Side-chain requirements of a minibinder against an anti-sigma B factor antagonist

The surface covered by the minibinder lay on an anti-sigma B factor antagonist from Streptosporangiaceae. It was formed mainly by helices and adjoining loop residues, and combined hydrophobic side chains with small polar residues and several arginines. Every structure and every effect on binding described here came from computation, not experiment.

Target sequence: MSTLVHFVTHATGEHAELAVHGEIDASNTALLHDAIQQAVHGGRAVLVIDLTAITYLDSAGINTLFRIHRDLTRTGVELHLVAPVGCCSRYALNLVCAQRLVPIHDSRPELRSLPVARASGAAART

Starting binder, 63 residues: PKSPEEELEEIMEDVLKNIKKNDAKEYGKYVFDGLEDFYVDLKGVSEKDAKEIFDEILKELEQ

Predicted structure:
């Protein structure tokens, strides 16, 4: 049983959320990839990865996030990251200018709190 | 508006500055590979142009 990283998932009506706890390095990037695949399995168009509780994130982890972003973009899933200012994940993301590629938030994005388009049509729920 | 090649060059230059300022060379090559792949695959940068930018950045990183 690995204790370096663990994942907590939530699903709202509008997006999937995945919180990542612990350390990400080359030894466990496959676990991160698998957790993300499970989180998007329900077919939601938005995934939020919450990196607040990351204690270590190296270049292999960053590369994996870029590859995940690419793969999700190809399949129509919009990726958002949560990494508060001052946490180690935000430091690593700033080093690599990830904010130019993917939205990075201080807290879980207000997508859950945004008004869902009026309930007059199914297309308005996306 | 900037071409995707110009965007890639700018982001790689900014990452290089950040890596040098923070003495974080271990982030460099792996991250630059990821950026190259992203721009080639999704933004339409040719492999030739991306390789030229990547090779220039790696030379500067090793200085």
């Amino acid at each position: 049983m690995s204790t370096l990283v663990h994942f907590v998932t939530h699903a709202t009506g509008e997006h999937a959320e995945l919180a990542v706890h612990g350390e990400i390095d080359a030894s466990n990037t496959a676990l991160l990839h698998d957790a993300i695949q499970q989180a998007v399995h329900g077919g939601r168009a938005v995934l939020v990865i919450d990196l607040t509780a990351i204690t270590y994130l190296d270049s292999a982890g960053i590369n994996t996030l870029f590859r995940i972003h690419r793969d999700l973009t190809r399949t129509g899933v919009e990726l958002h990251l949560v990494a508060p200012v001052g946490c180690c994940s935000r430091y690593a993301l700033n080093l690599v200018c990830a904010q130019r590629l993917v939205p990075i938030h201080d807290s879980r994005p207000e997508l859950r709190s945004l008004p869902v388009a009026r309930a007059s049509g199914a297309a308005a729920r996306t | 508006p900037k071409s995707p090649e110009e965007e890639l060059e700018e982001i790689m230059e900014d990452v290089l500055k950040n890596i040098k300022k923070n003495d974080a060379k271990e982030y460099g090559k792996y991250v630059f590979d990821g950026l190259e792949d992203f721009y080639v695959d999704l933004k339409g940068v040719s492999e030739k142009d991306a390789k030229e930018i990547f090779d220039e950045i790696l030379k500067e990183l090793e200085q």

The binder's first helix lay along target residues N94 to L101, while its second ran from target L57 past F66 to R74. Each variant was made from the best design so far, termed the reference, and compared with it. Below, residues numbered 42 or lower belong to the binder, and those from 57 upward to the target.

The first variant was N18V+D41T. In the first helix, N18 had hydrogen-bonded to the backbone of target N94 and L95; in the second, D41 had formed salt bridges with R70 and R74. The pair was predicted to weaken binding greatly. V18 rested against L95 and C97, and T41 against both arginines, but the hydrogen bonds and salt bridges of these positions were gone. Either loss could have been responsible.

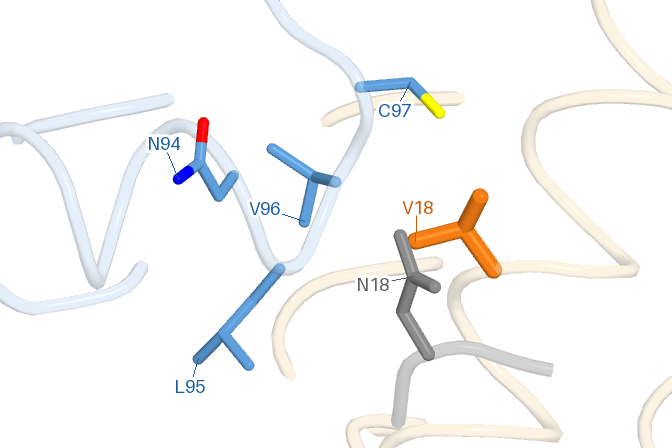
N18V beside target N94, L95, V96 and C97, with the old side chain in gray, the new one in orange and target residues in blue. In every panel, a dashed line is a polar contact in that particular model; the description keeps to bonds found in a majority of the models.

Y27W altered a second-helix tyrosine that hydrogen-bonded to the backbone of target L57 and packed against D58, S59, A92 and L95. It was predicted to be neutral and was not retained. Tryptophan kept the packing and reached V96, while binder N22 gained a hydrogen bond to Y91. These gains may have offset the lost bond to L57.

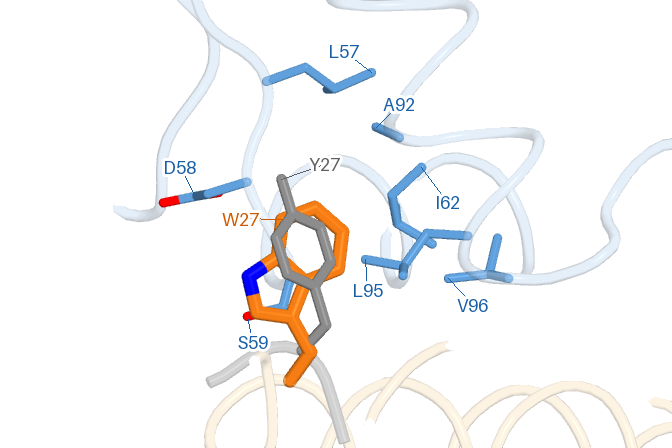
Y27W among target L57, D58, S59, A92, L95 and V96.

N18M changed only the asparagine bonded to the target backbone at N94 and L95. This variant was predicted to bind far worse, and no reliable arrangement of the complex emerged. Methionine cannot reproduce the hydrogen bonding of an amide, which suggested that those bonds helped to hold the binder in place.

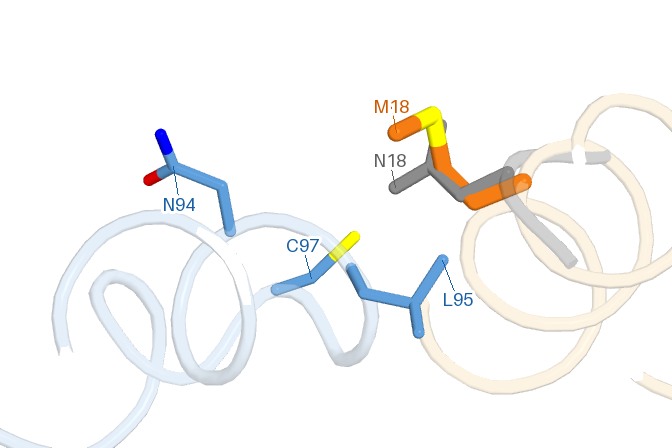
N18M near target N94, L95 and C97.

D37S replaced a second-helix aspartate that only grazed target R67 and R70. Binding was predicted to be essentially unchanged, and the starting design remained the reference. Serine hydrogen-bonded to both arginines, and binder D33 formed a salt bridge with R67. Such exposed polar contacts compete with water and may have added little.

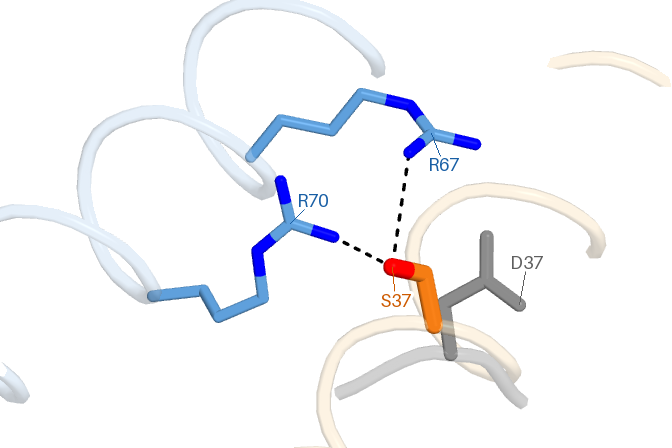
D37S with target R67 and R70.

Y27W+Y30D combined the tryptophan substitution, beside target L57 and L95, with replacement of Y30, which packed against S59 and N63. The combination was predicted to strengthen binding and became the reference. W27 again reached V96, while D30 gained a hydrogen bond to S59 and preserved its backbone bond to N63. Because Y27W alone had been neutral, the gain probably arose from a short polar side chain suiting S59, although it may have required W27.

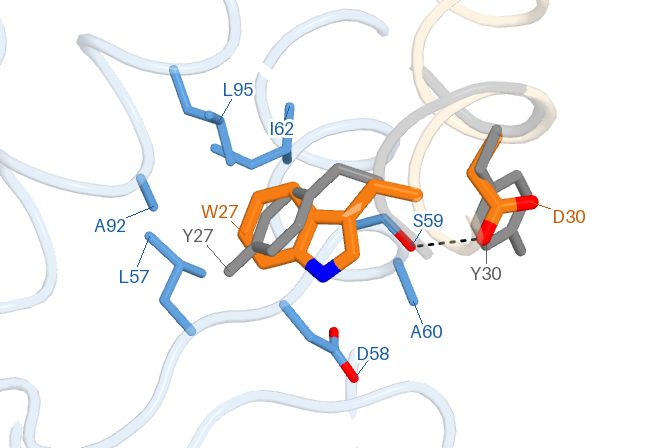
Y27W+Y30D with target L57, D58, S59, A60, A92 and L95.

In D14N+F38M, the substitutions removed a first-helix salt bridge to target R100 and a second-helix aromatic ring lying against H69, R70 and L101. The predicted effect was neutral, so neither was kept. N14 hardly met the target, but binder E10 took up a salt bridge with R100. M38 packed against F66, H69 and L101, apparently an adequate hydrophobic replacement.

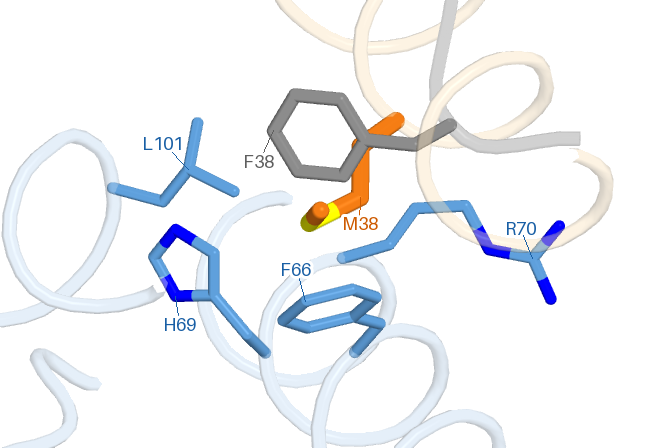
F38M among target F66, H69, R70 and L101.

N18F+L42R exchanged the backbone-bonding asparagine and a second-helix leucine that rested on target R70 and T73. The variant was predicted to bind much worse, with no dependable binding geometry. Loss of the N18 amide could have sufficed, although placing an arginine beside the target's arginines may also have caused repulsion.

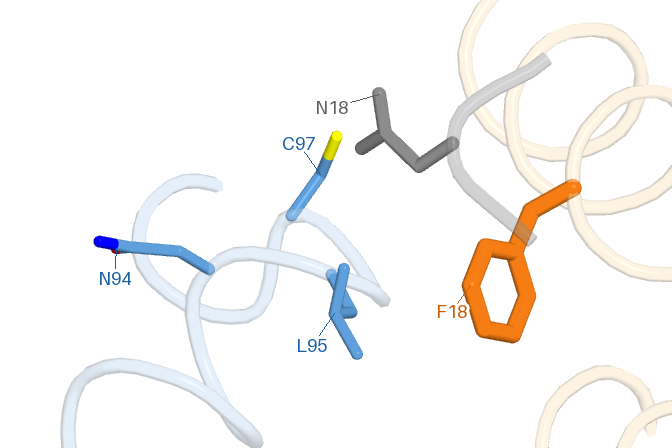
N18F near target N94, L95 and C97.

V15P affected a first-helix valine seated against target V96 and C97. It was predicted to be strongly deleterious, and the binder could not be placed with confidence. Proline lacks the backbone NH needed within a helix and probably distorted the segment that also carried N18.

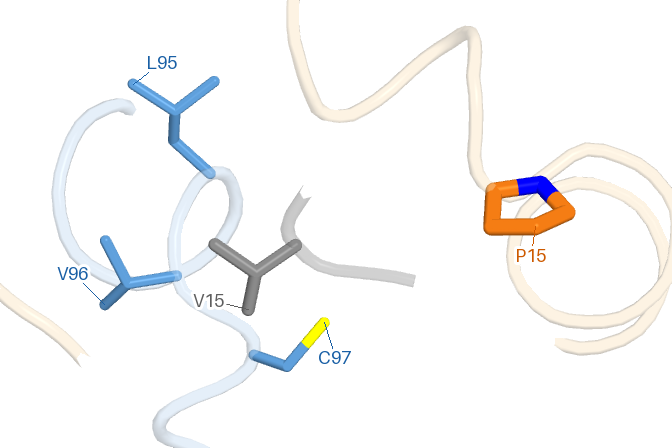
V15P with target L95, V96 and C97, the variant superimposed on the pose of the earlier design.

N18L+L35A replaced the asparagine at target N94 and L95 together with a second-helix leucine that packed against F66. Binding was predicted to weaken sharply. L18 touched C97 but made no backbone hydrogen bonds, and A35 contacted L101 instead of F66. Both the missing amide and the reduced hydrophobic bulk were plausible causes.

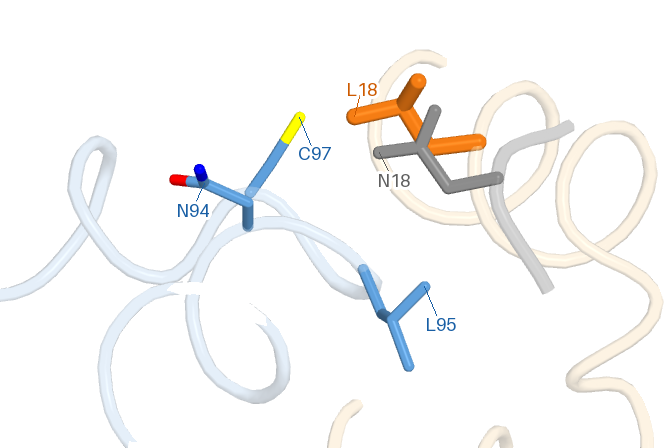
N18L beside target N94, L95 and C97.

I11L+D37S changed a first-helix isoleucine lying against target C97, R100 and L101, and the aspartate that now only brushed R70. This variant was predicted to bind better and became the reference. L11 retained C97 and R100, S37 hydrogen-bonded to R70, and binder D33 engaged N63 and R67. The earlier neutrality of D37S hinted at a role for leucine, which favors helices more than isoleucine does, but I11L was never examined alone.

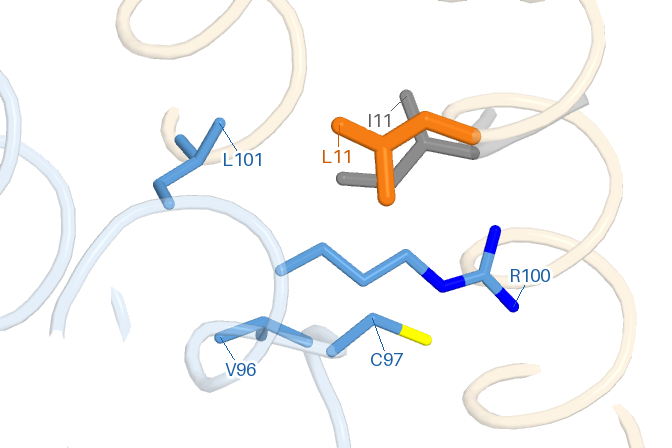
I11L among target V96, C97, R100 and L101.

N18L+A24W paired replacement of the backbone-bonding asparagine with enlargement of a second-helix alanine that scarcely reached target L95. A large weakening of binding was predicted. W24 packed against Y91 and L95, but L18 offered only packing on L95, and binder W27 lost contact with L95 and V96. The added ring evidently did not compensate for the amide and may have displaced its neighbor.

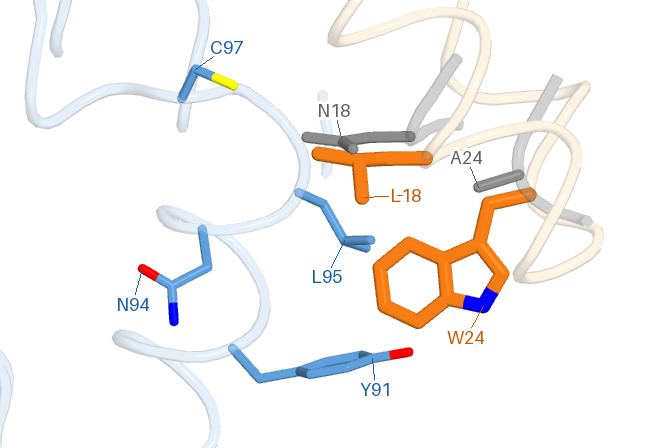
N18L+A24W with target Y91, N94, L95 and C97.

L42N altered the leucine that, in this reference, lay against target R70, T73 and R74. It was predicted to be beneficial and was carried forward. N42 still touched R70 and T73, and binder D41 now packed against R74, although the bond from S37 to R70 was lost. The contacts did not clearly explain the gain; a small polar residue may simply have suited this charged edge better.

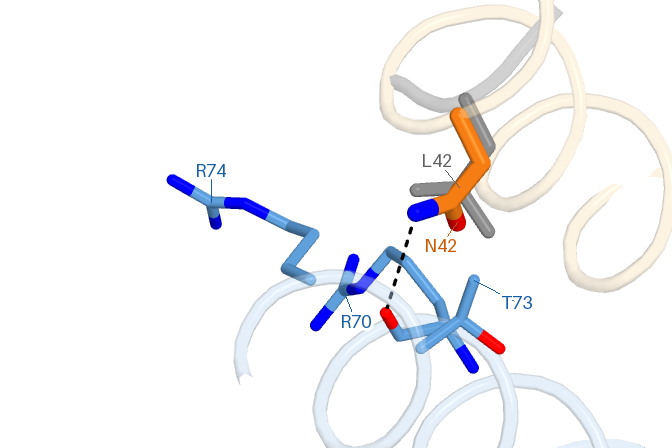
L42N beside target R70, T73 and R74.

E26Q+L35P involved a second-helix glutamate at the fringe of target S59 and the leucine that now packed against both F66 and L101. The variant was predicted to bind far worse. Neither new residue maintained contact with the target, and D33 lost its interactions with N63 and R67. Disruption of the helix by proline was the likelier cause, though the substitutions were not separated.

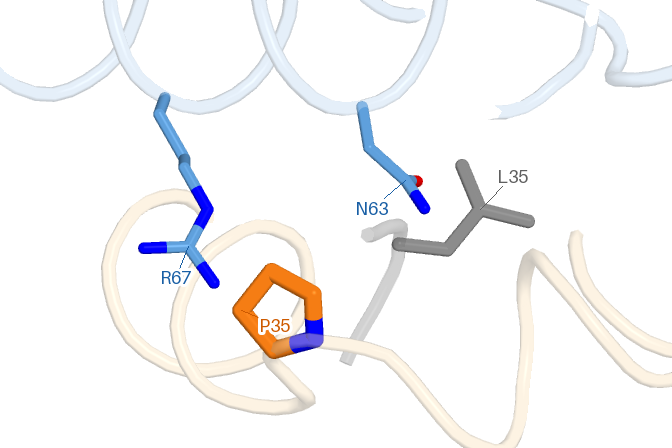
L35P with target N63 and R67, the earlier binder superimposed on the new pose.

G34M+F38Q changed a second-helix glycine that lightly touched target N63 and F66, along with the phenylalanine on H69, R70 and L101. Together they were predicted to be highly deleterious. M34 packed against N63 and F66, but Q38 retained only R70, and D30 lost its backbone bond to N63. Methionine may have wedged the helix away, or glutamine may have been too polar for a site that had tolerated methionine.

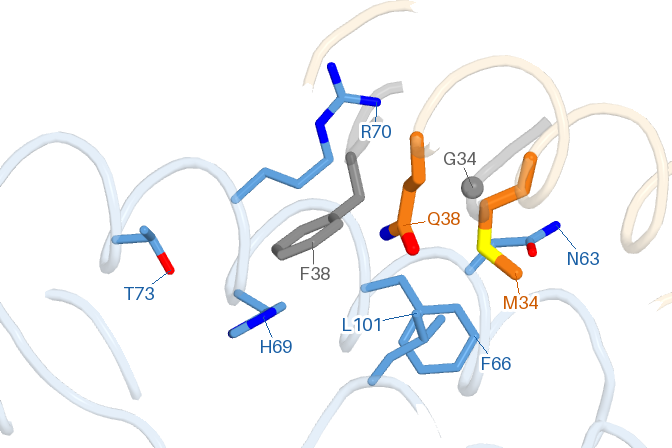
G34M+F38Q among target N63, F66, H69, R70, T73 and L101.

W27L replaced the tryptophan spanning target D58, S59, A92, L95 and V96. This substitution was predicted to weaken binding. Leucine reached only S59 and L95, and binder N18 lost its hydrogen bond to N94. Since tyrosine and tryptophan had performed alike, the site appeared to favor a broad aromatic ring.

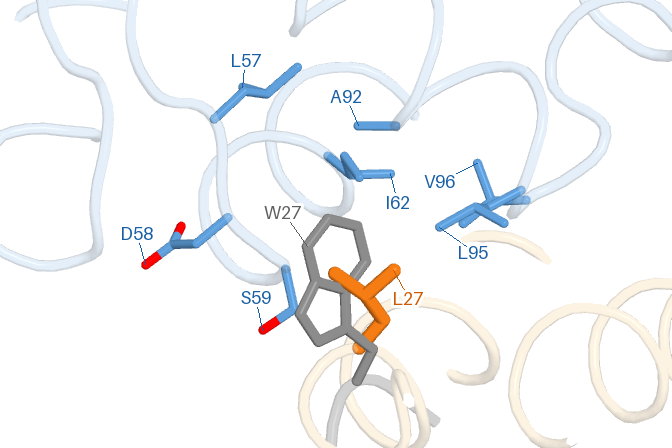
W27L among target D58, S59, A92, L95 and V96.

E10S+D30N altered a first-helix glutamate in marginal contact with target R100 and the aspartate hydrogen-bonded to S59. The variant was predicted to bind about as well as the reference, which was kept. S10 hydrogen-bonded to R100, and N30 reproduced the contacts of D30. Hydrogen bonding therefore seemed more important than charge at position 30.

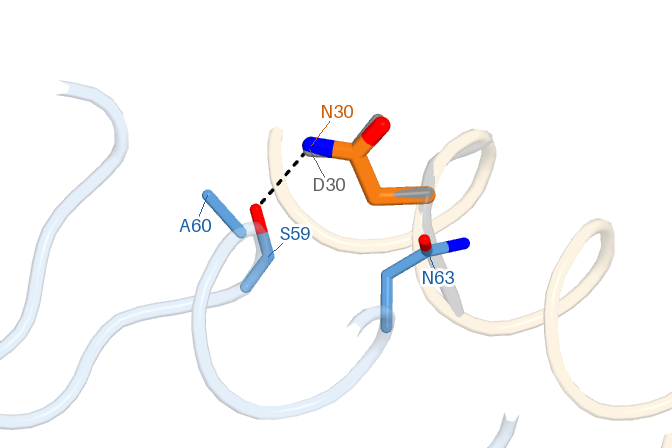
D30N with target S59, A60 and N63.

Y39M+N42Q exchanged a second-helix tyrosine, by now only skimming target L101, and the asparagine against R70 and T73. Binding was predicted to be much weaker. Both new residues made essentially the same contacts as their predecessors, although binder D41 lost its salt bridge with R70. That change hardly explained so large an effect, and neither substitution could be singled out.

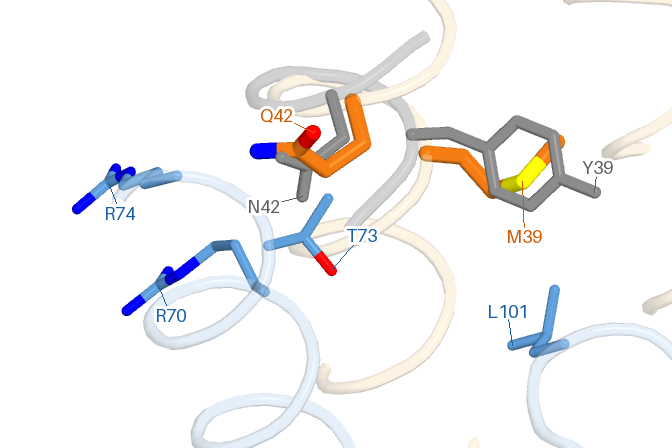
Y39M+N42Q with target R70, T73, R74 and L101.

A24F+L35S enlarged the alanine near target L95 and shortened the leucine on F66 and L101. The pair was predicted to weaken binding severely and yielded no trustworthy model of the complex. Serine probably left a hydrophobic patch poorly covered, while phenylalanine may have crowded the region around L95.

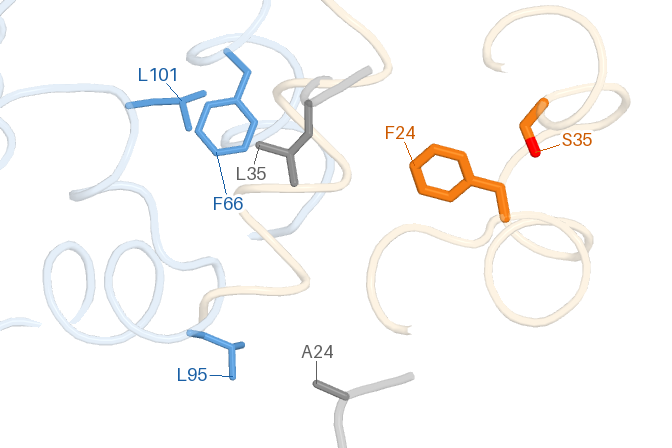
A24F+L35S with target F66, L95 and L101, the variant superimposed on the pose of the earlier design.

The best design overall was the reference established by L42N, which carried I11L+Y27W+Y30D+D37S+L42N. It was predicted to bind far better than the starting design, and its interface was modelled with confidence.

Final binder: PKSPEEELEELMEDVLKNIKKNDAKEWGKDVFDGLESFYVDNKGVSEKDAKEIFDEILKELEQ

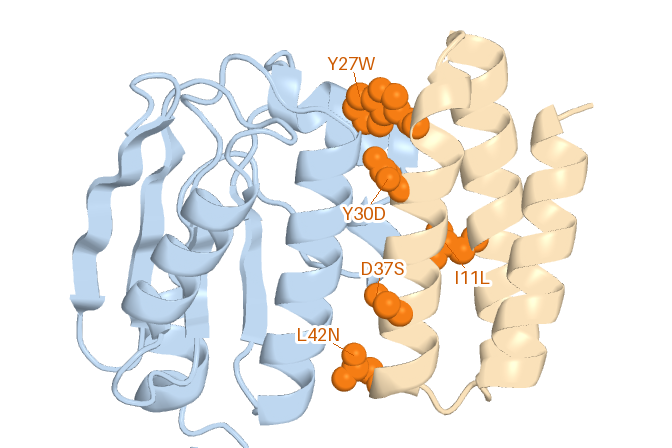
The final complex, with the target in pale blue, the binder in pale orange and side chains that differ from the start as orange spheres.

Taken together, the predictions favored a hydrophobic center held in register by specific polar contacts. The clearest preference was for asparagine at binder position 18, bonded to the backbone of target N94 and L95; every variant with a hydrophobic residue there was predicted to bind far worse. Position 27 favored a large aromatic ring over A92 and L95. V15 and V31 covered target V96, L35 covered F66 and L101, and position 38 accepted phenylalanine or methionine against H69 and L101.

Around this center, the predictions favored aspartate or asparagine at position 30 beside target S59, and asparagine over leucine at position 42. Acidic residues faced the target's arginines, with D14 at R100, D33 at R67 and D41 at R70 and R74, although D14 appeared replaceable. L11 and S37 were beneficial as a pair. The changes to avoid were loss of the N18 amide, a smaller aliphatic residue at position 27 and proline within either contact helix. Bulky residues at positions 24 and 34, small ones at 35 and glutamine at 38 also appeared unfavorable, but that evidence came only from paired substitutions.